The binder covers a largely nonpolar patch of its target, a WYL domain-containing protein from Cryobacterium, where strands lie alongside helices and loops. It is a nanobody of 125 residues that reaches this surface with its CDR2 and CDR3 loops.

Target sequence: MSALEQATVDQVTVNLTYTAAEGQTTRREVEPMIFALTAGQWKLVAWCRLREGIRWFALTRIQRATVTRHPCTGHQIEEIGKPPTLAHSVHF

Starting nanobody: EVQLVESGGGLVQPGGSLRLSCAASGFTLSLYNIAWFRQAPGKEREGVSGIISRYGFTYYADSVKGRFTISSDNAKNTVYLQMNSLRPEDTAVYYCARTGSPLVLGIGAGDMAYWGKGTLVTVSS

Structure prediction before any mutation:
Amino acid sequence: MSALEQATVDQVTVNLTYTAAEGQTTRREVEPMIFALTAGQWKLVAWCRLREGIRWFALTRIQRATVTRHPCTGHQIEEIGKPPTLAHSVHF
Amino acid sequence: EVQLVESGGGLVQPGGSLRLSCAASGFTLSLYNIAWFRQAPGKEREGVSGIISRYGFTYYADSVKGRFTISSDNAKNTVYLQMNSLRPEDTAVYYCARTGSPLVLGIGAGDMAYWGKGTLVTVSS
């Protein structure tokens, strides 16, 4: 977690090994952006370079996060719309 | 040392406008979620609006959407809340707050680690 947090502050990319709910494990380079609590679970909001889009990764499903030296490009969060639980009545 | 100082409160008629300022010191503004909360007498402190300026990300309580606009000036290390079309129910002490960790989205009062002293807004007909 602290290495992923530092990569987010430093704006360098991270190679994530990520396991979907059905057990499929994939690896992708992401530009980490923000951490958010949604529906009782911590999520990483990041730009996925392969898909060229913002994705939400459950921290509990990140098997490995390997920080790189590649700089992030500075994408805007509003490009993906609102996260599902950012209404003021939802507690993070 | 982290400090947040609110200003710009006052007395205004319904339908009027005010601009609140939150002057921040001791940290880089763009790395943190800065949010406005308000507390009316006898009520719980509630979230109003917040910003993470690194990504241009903003959010609003439903009761203020379309009337309030949050913004920042990173060169002045200051966050603003432009309040338009004010109503008597907007009367409250308004607080500026910051999360404890950088780049963590927080919208509840329990997510905030640092608070200003508040500025009073009174909307009276």

Numbering runs sequentially along each chain rather than by an antibody scheme. All structures and binding effects here are computed predictions, not measurements. Each step makes substitutions in the reference, the best design so far, and is compared with it.

## Step 1: position 103

Q: In the binder's CDR3, Leu103 rests against the target's Thr8 and Val9 and shares a backbone hydrogen bond with its Phe35. What does L103G do?

A: Predicted binding is weaker. Glycine keeps the backbone bond but loses the packing, and the pose shifts. The binder's Arg54 trades its original contacts for a hydrogen bond to target Gln11. The leucine side chain probably helps seat the nanobody.

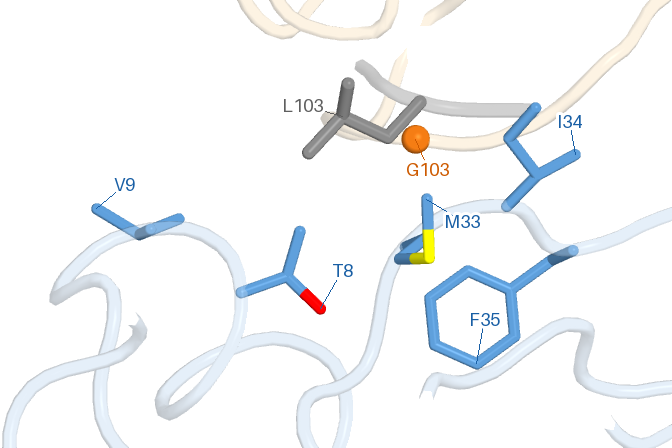
L103G near target Thr8, Val9 and Phe35, with the old side chain gray, the new one orange and target residues blue. Throughout, dashed lines are the polar contacts of just the one model drawn; the discussion ignores those that don't recur across predictions.

## Step 2: position 56

Q: Gly56 in CDR2 only grazes the target's Gln76. What follows from G56V?

A: Predicted binding is essentially unchanged, and the reference stays. Valine brushes target Gln76 and Glu78, polar neighbors that seem to offer it little to pack against.

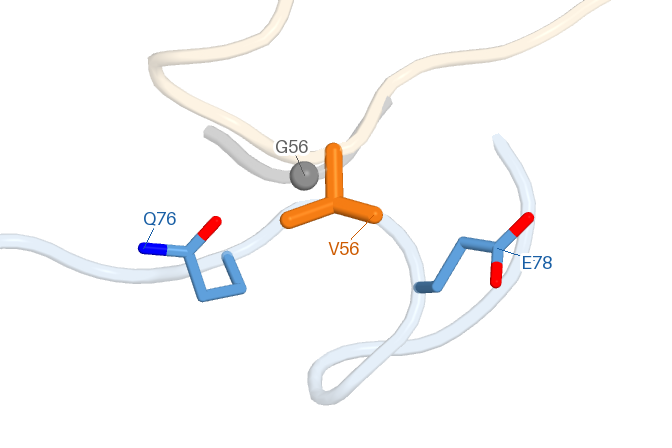
G56V beside target Gln76 and Glu78.

## Step 3: position 55

Q: Tyr55 in CDR2 lies against the target's Met33 and Ile77 and hydrogen-bonds to the Met33 backbone. How does Y55T fare?

A: It is computed to be unfavorable. Threonine touches target Met33 and Ile34 and makes a backbone hydrogen bond with Ile77, but gives up the Met33 bond and the packing on Ile77. The binder's Phe57 also leaves target Leu86. A small, polar side chain may cover this greasy spot poorly.

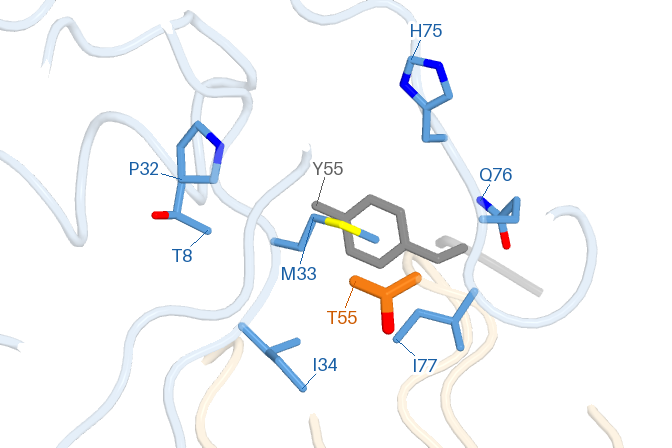
Y55T among target Met33, Ile34 and Ile77.

## Step 4: positions 57 and 103

Q: Phe57 in CDR2 contacts the target's Pro83 and Leu86, while Leu103 contacts its Thr8, Val9 and Phe35 backbone. What happens with F57Y and L103I together?

A: The pair gives weaker predicted binding. The pose changes, placing Tyr57 on target Ile77 and letting binder Tyr55 hydrogen-bond to target Gln11. Ile103 keeps the leucine's contacts and adds packing on Phe35. This step cannot show which substitution is responsible.

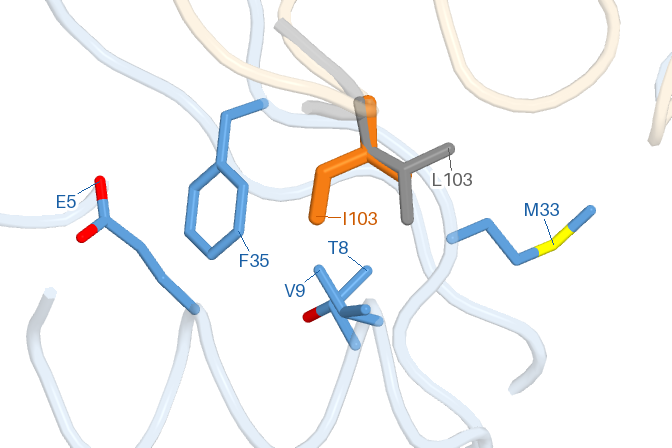
L103I near target Thr8, Val9 and Phe35.

## Step 5: position 55

Q: Tyr55 still contacts the target's Met33 and Ile77. What is the effect of Y55V?

A: Predicted binding is stronger, and this design becomes the reference. Valine nestles against target Met33, Ile34 and Ile77, with a backbone hydrogen bond to Ile77. Binder Leu103 gains target Ile34 and binder Ile107 gains His91, although Phe57 loses Leu86. Valine is shaped like threonine with a methyl in place of the hydroxyl, so the site appears to reward a compact, wholly nonpolar group.

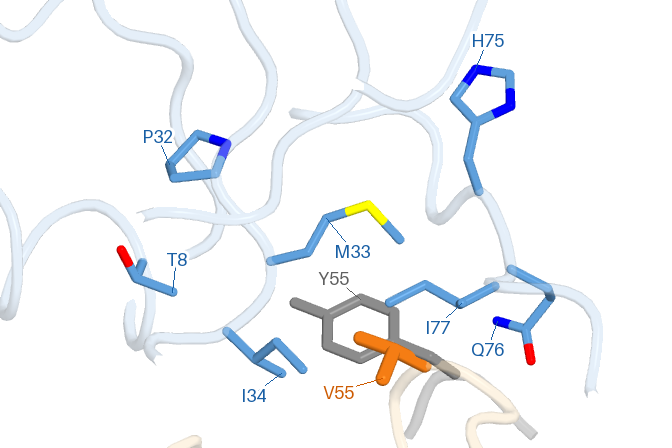
Y55V with target Met33, Ile34 and Ile77.

## Step 6: positions 55 and 58

Q: Val55 sits among the target's Met33, Ile34 and Ile77, and Thr58 in CDR2 has no lasting target contact. What do V55W and T58K do together?

A: They are computed to be strongly unfavorable. Tryptophan contacts target Gln11, Met33 and Ile34 and bonds to the Met33 backbone, but loses Ile77; Lys58 finds no steady partner. In the altered pose, binder Ile107 reaches target Leu86, but the backbone bonds from binder Arg54 and Gly56 to target Gln76 disappear, as does framework Ala61's contact with target Phe92. The large ring may displace CDR2, though its effect is not isolated.

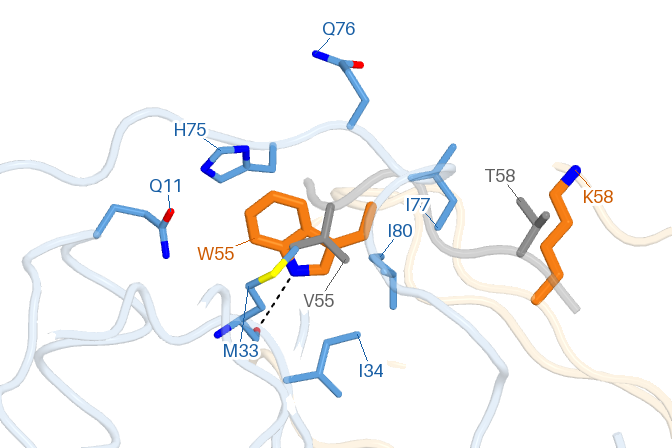
V55W and T58K near target Gln11, Met33, Gln76 and Ile77.

## Step 7: position 110

Q: Gly110 in CDR3 makes no consistent contact with the target. Does G110S matter?

A: The computed effect is neutral, and glycine stays. Serine also lacks a stable contact, which may explain the indifference. Binder Ile107 loses target His91 at no evident cost.

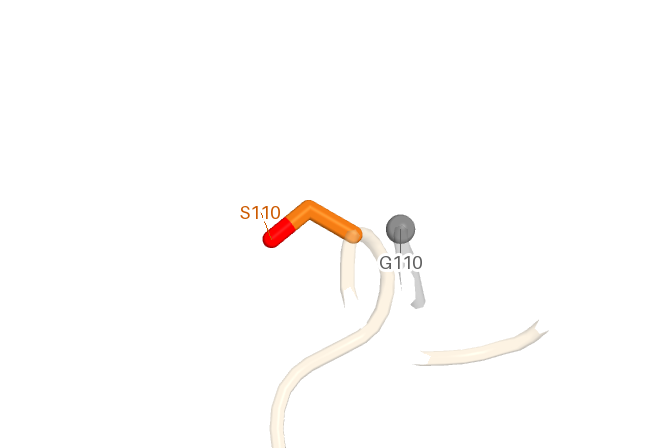
G110S, with no target residue close enough to draw.

## Step 8: position 105

Q: Leu105 in CDR3 leans on the target's Ala36 and forms a backbone hydrogen bond with its Phe35. What comes of L105F?

A: Predicted binding is much weaker. Phenylalanine retains both interactions, but binder Ile52, Ala61 and Ile107 lose target Ile34, Phe92 and Val90, respectively. The site seems sensitive to shape, and the rigid ring may hold neighboring residues away.

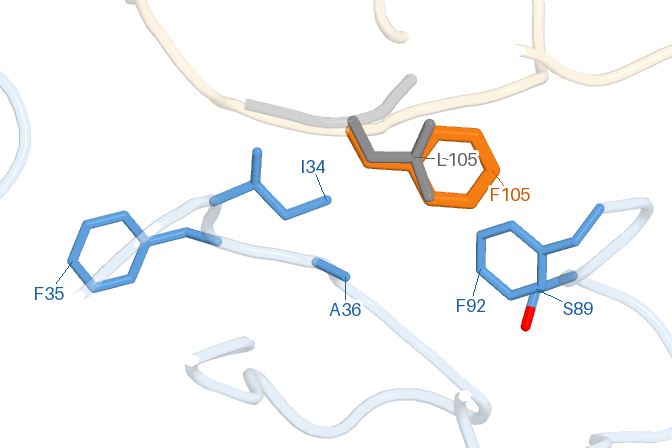
L105F near target Ile34, Phe35, Ala36 and Phe92.

## Step 9: position 103

Q: Leu103 now touches the target's Thr8, Val9 and Ile34, alongside its backbone bond to Phe35. How does L103I do alone?

A: The substitution is computed to be unfavorable. Isoleucine keeps Thr8 and the backbone bond and packs against Phe35, but lets go of Val9 and Ile34. Leucine branches farther from the backbone, which probably fits the space between the target's helix and strand better.

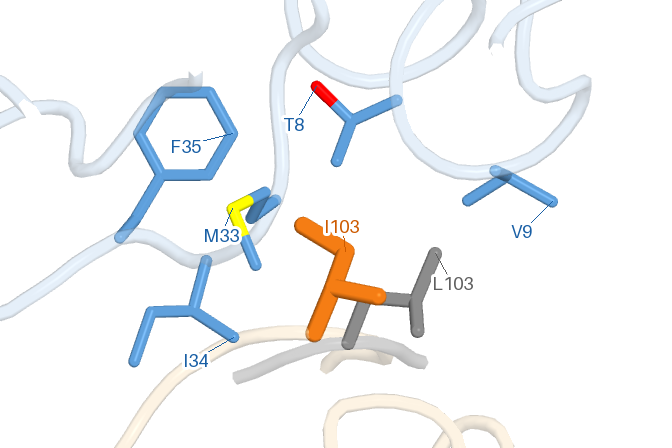
L103I among target Thr8, Val9, Ile34 and Phe35.

## Step 10: position 57

Q: In the present reference, Phe57 rests on the target's Ile77. What does F57L bring?

A: It is computed to be favorable and joins Val55 in the new reference. Leucine keeps the Ile77 contact, while binder Ile107 loses target His91. The contacts do not explain the gain; a smaller, flexible side chain may simply settle more easily here.

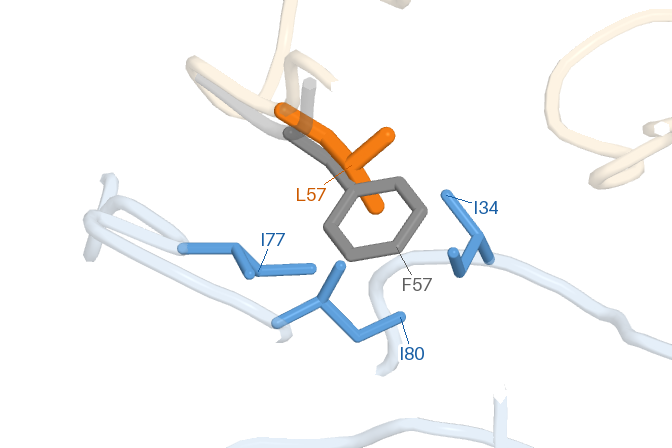
F57L near target Ile34, Ile77 and Ile80.

## Step 11: position 53

Q: Ser53 in CDR2 makes only glancing contact with the target's Gln76. What happens with S53R?

A: Predicted binding is far weaker. No reliable pose emerges, so there are no new contacts to interpret. One possibility is that a long, charged side chain disturbs the shape of CDR2.

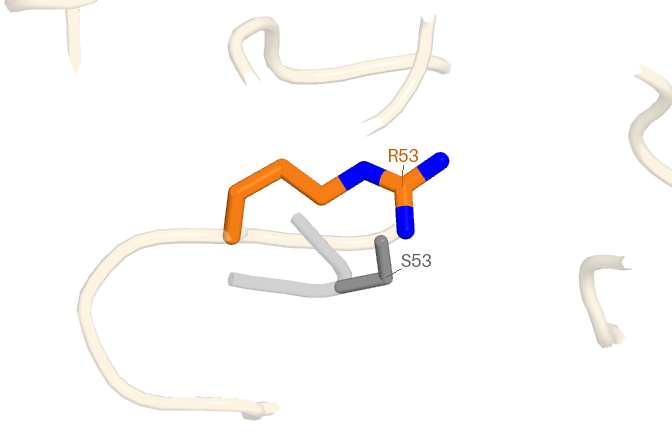
S53R laid onto the earlier design's pose, with no target residue close enough to draw.

## Step 12: position 55

Q: Val55 contacts the target's Met33, Ile34 and Ile77 and bonds to the Ile77 backbone. What does one more carbon, V55I, do?

A: The result is much weaker predicted binding. Isoleucine has the same partners and the same backbone bond, so the contacts leave the drop unexplained. With the loop in this arrangement, valine may already fill the available space.

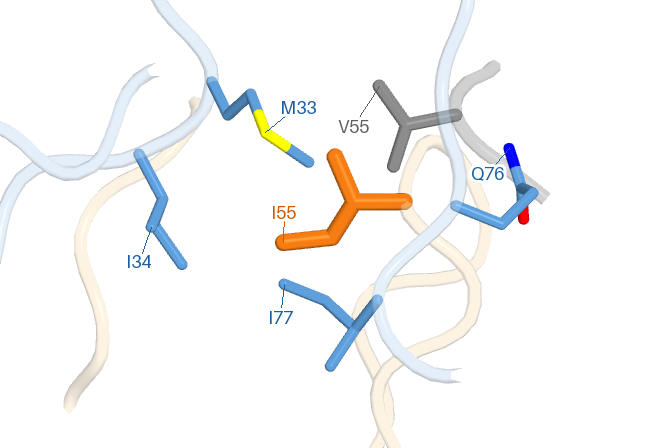
V55I among target Met33, Ile34 and Ile77.

## Step 13: position 104

Q: Val104 in CDR3 lies against the target's Trp42. How does V104L compare?

A: This change is computed to be unfavorable. Leucine touches target Phe35 as well as Trp42, but the pose moves. Accommodating the longer side chain may cost more than the added contact returns.

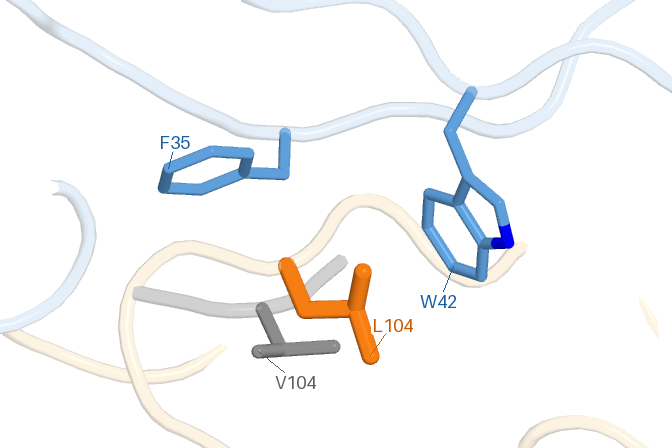
V104L beside target Phe35 and Trp42.

## Step 14: position 52

Q: Ile52 in CDR2 meets the target's Ile34. What follows from I52F?

A: It is computed to be highly unfavorable. Phenylalanine still touches Ile34, but binder Leu57 loses target Ile77 and binder Leu103 loses Ile34. The ring probably crowds a region where both loops converge.

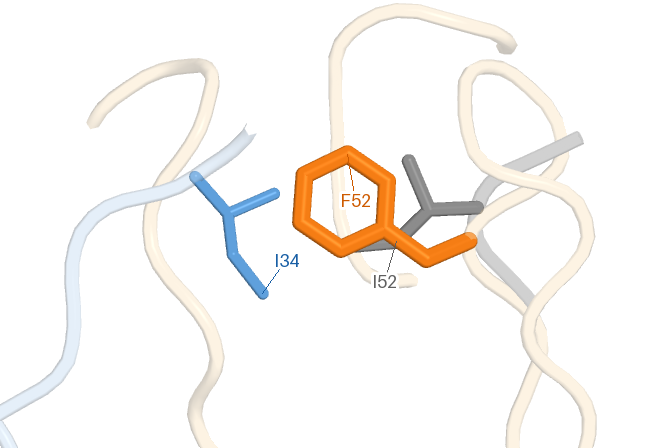
I52F beside target Ile34.

## Step 15: positions 55 and 57

Q: Val55 contacts the target's Met33, Ile34 and Ile77, and Leu57 also contacts Ile77. What is the result of V55Y with L57I?

A: Predicted binding becomes much weaker. Tyrosine packs against Met33 and Ile34 and regains its bond to the Met33 backbone, but loses Ile77, which Ile57 still touches. The pose shifts and binder Arg54 leaves target Gln11. This agrees with the earlier preference for valine over tyrosine, though Ile57 may contribute too.

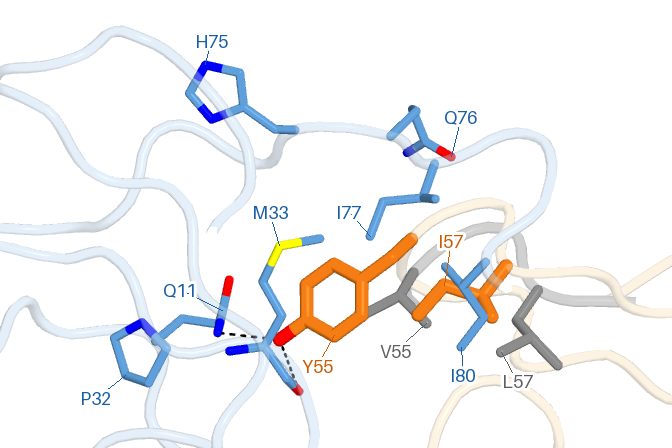
V55Y and L57I near target Gln11, Met33 and Ile77.

## Step 16: position 105

Q: Leu105 still contacts the target's Ala36 and the backbone of its Phe35. What does the isomeric swap L105I do?

A: It too is computed to be strongly unfavorable. Both interactions persist, so the contacts offer no explanation. Together with the phenylalanine result, this suggests that leucine's particular shape matters beyond its nonpolar character.

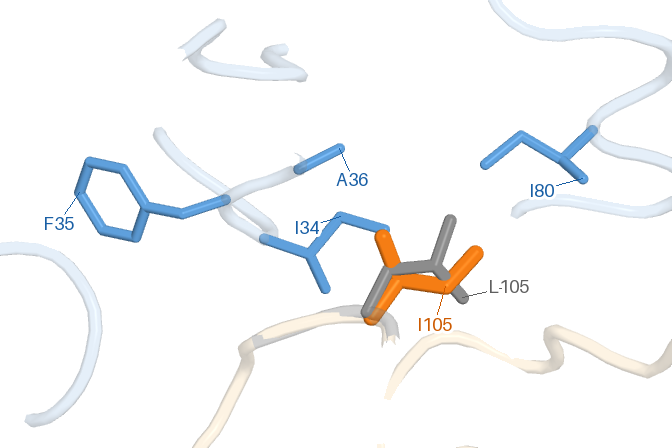
L105I near target Ile34, Phe35 and Ala36.

## Step 17: position 54

Q: Arg54 in CDR2 hydrogen-bonds to the backbone of the target's Val9, lies along Gln11, and bonds through its own backbone to Gln76. What is the effect of R54E?

A: Predicted binding is far weaker, and the complex has no trustworthy pose. Arginine's side chain can donate hydrogen bonds to backbone carbonyls, whereas charged glutamate cannot. Losing that ability and reversing the charge are plausible causes.

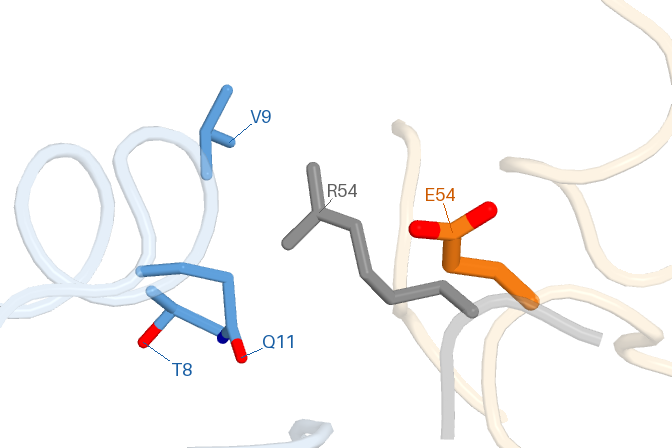
R54E near target Thr8, Val9 and Gln11.

## Step 18: positions 101 and 106

Q: Neither Ser101 nor Gly106 in CDR3 holds a steady contact with the target. What do S101R and G106L do together?

A: Predicted binding is stronger, and both enter the reference. Arg101 forms a salt bridge with target Glu5, and Leu106 packs against target Leu37 and Trp42. Each suits its surroundings, one pairing opposite charges and the other covering nonpolar surface, but their shares of the gain cannot be separated.

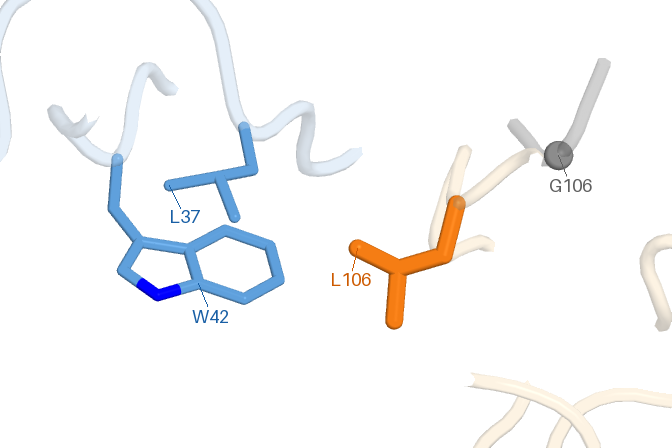
G106L beside target Leu37 and Trp42.

## Step 19: position 107

Q: Ile107 in CDR3 has no persistent target contact in this reference. What does I107K change?

A: Predicted binding stays about the same, and isoleucine is retained. Lysine just skims target His91, suggesting that this position is now peripheral.

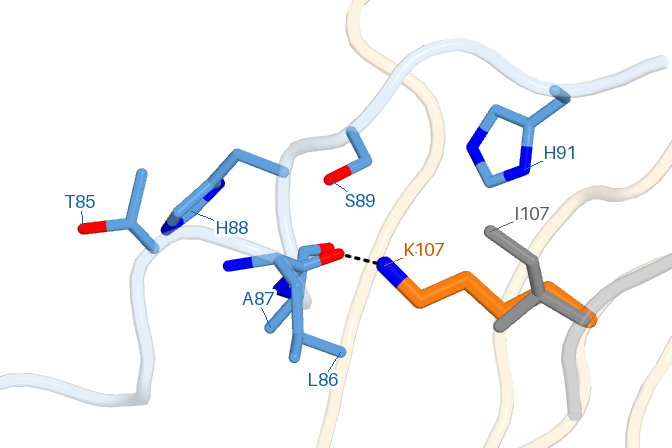
I107K near target Leu86, Ser89 and His91.

## The resulting design

The best design is the one from step 18, carrying Y55V, F57L, S101R and G106L. Its predicted binding is much stronger than that of the starting nanobody, and its modelled interface is moderately confident.

Final nanobody: EVQLVESGGGLVQPGGSLRLSCAASGFTLSLYNIAWFRQAPGKEREGVSGIISRVGLTYYADSVKGRFTISSDNAKNTVYLQMNSLRPEDTAVYYCARTGRPLVLLIGAGDMAYWGKGTLVTVSS

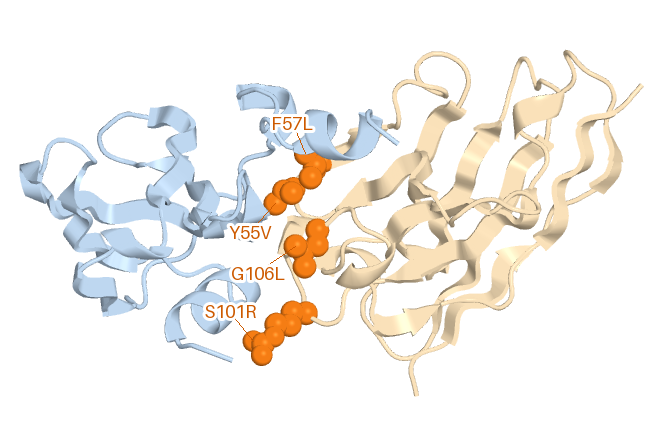
The whole final complex, with the target pale blue, the binder pale orange and side chains that differ from the start as orange spheres.

## What this target wants

The predictions favor closely fitted aliphatic side chains around the target's strand from Met33 to Leu37. In CDR3, Leu103 and Leu105 make backbone hydrogen bonds with target Phe35 and pack around Ile34, while Pro102 and Leu103 cover the helix at Val9. Leucine is preferred to the alternatives tried at both 103 and 105. Arg101 facing target Glu5 and Leu106 on target Leu37 and Trp42 are favored as a pair.

In CDR2, the predictions favor compact, nonpolar Val55 among target Met33, Ile34 and Ile77, with Leu57 also on Ile77. They favor keeping Arg54, which bonds to the target's Val9 backbone and, like Gly56, to Gln76 through its own backbone.

The computed results argue against extra bulk at binder positions 52, 53, 55 and 104, threonine at 55, glutamate at 54, glycine or isoleucine at 103, and phenylalanine or isoleucine at 105. Positions 56, 107 and 110 tolerate the substitutions tried without predicted benefit. At the center of this interface, the predictions favor exact side-chain shape over added size.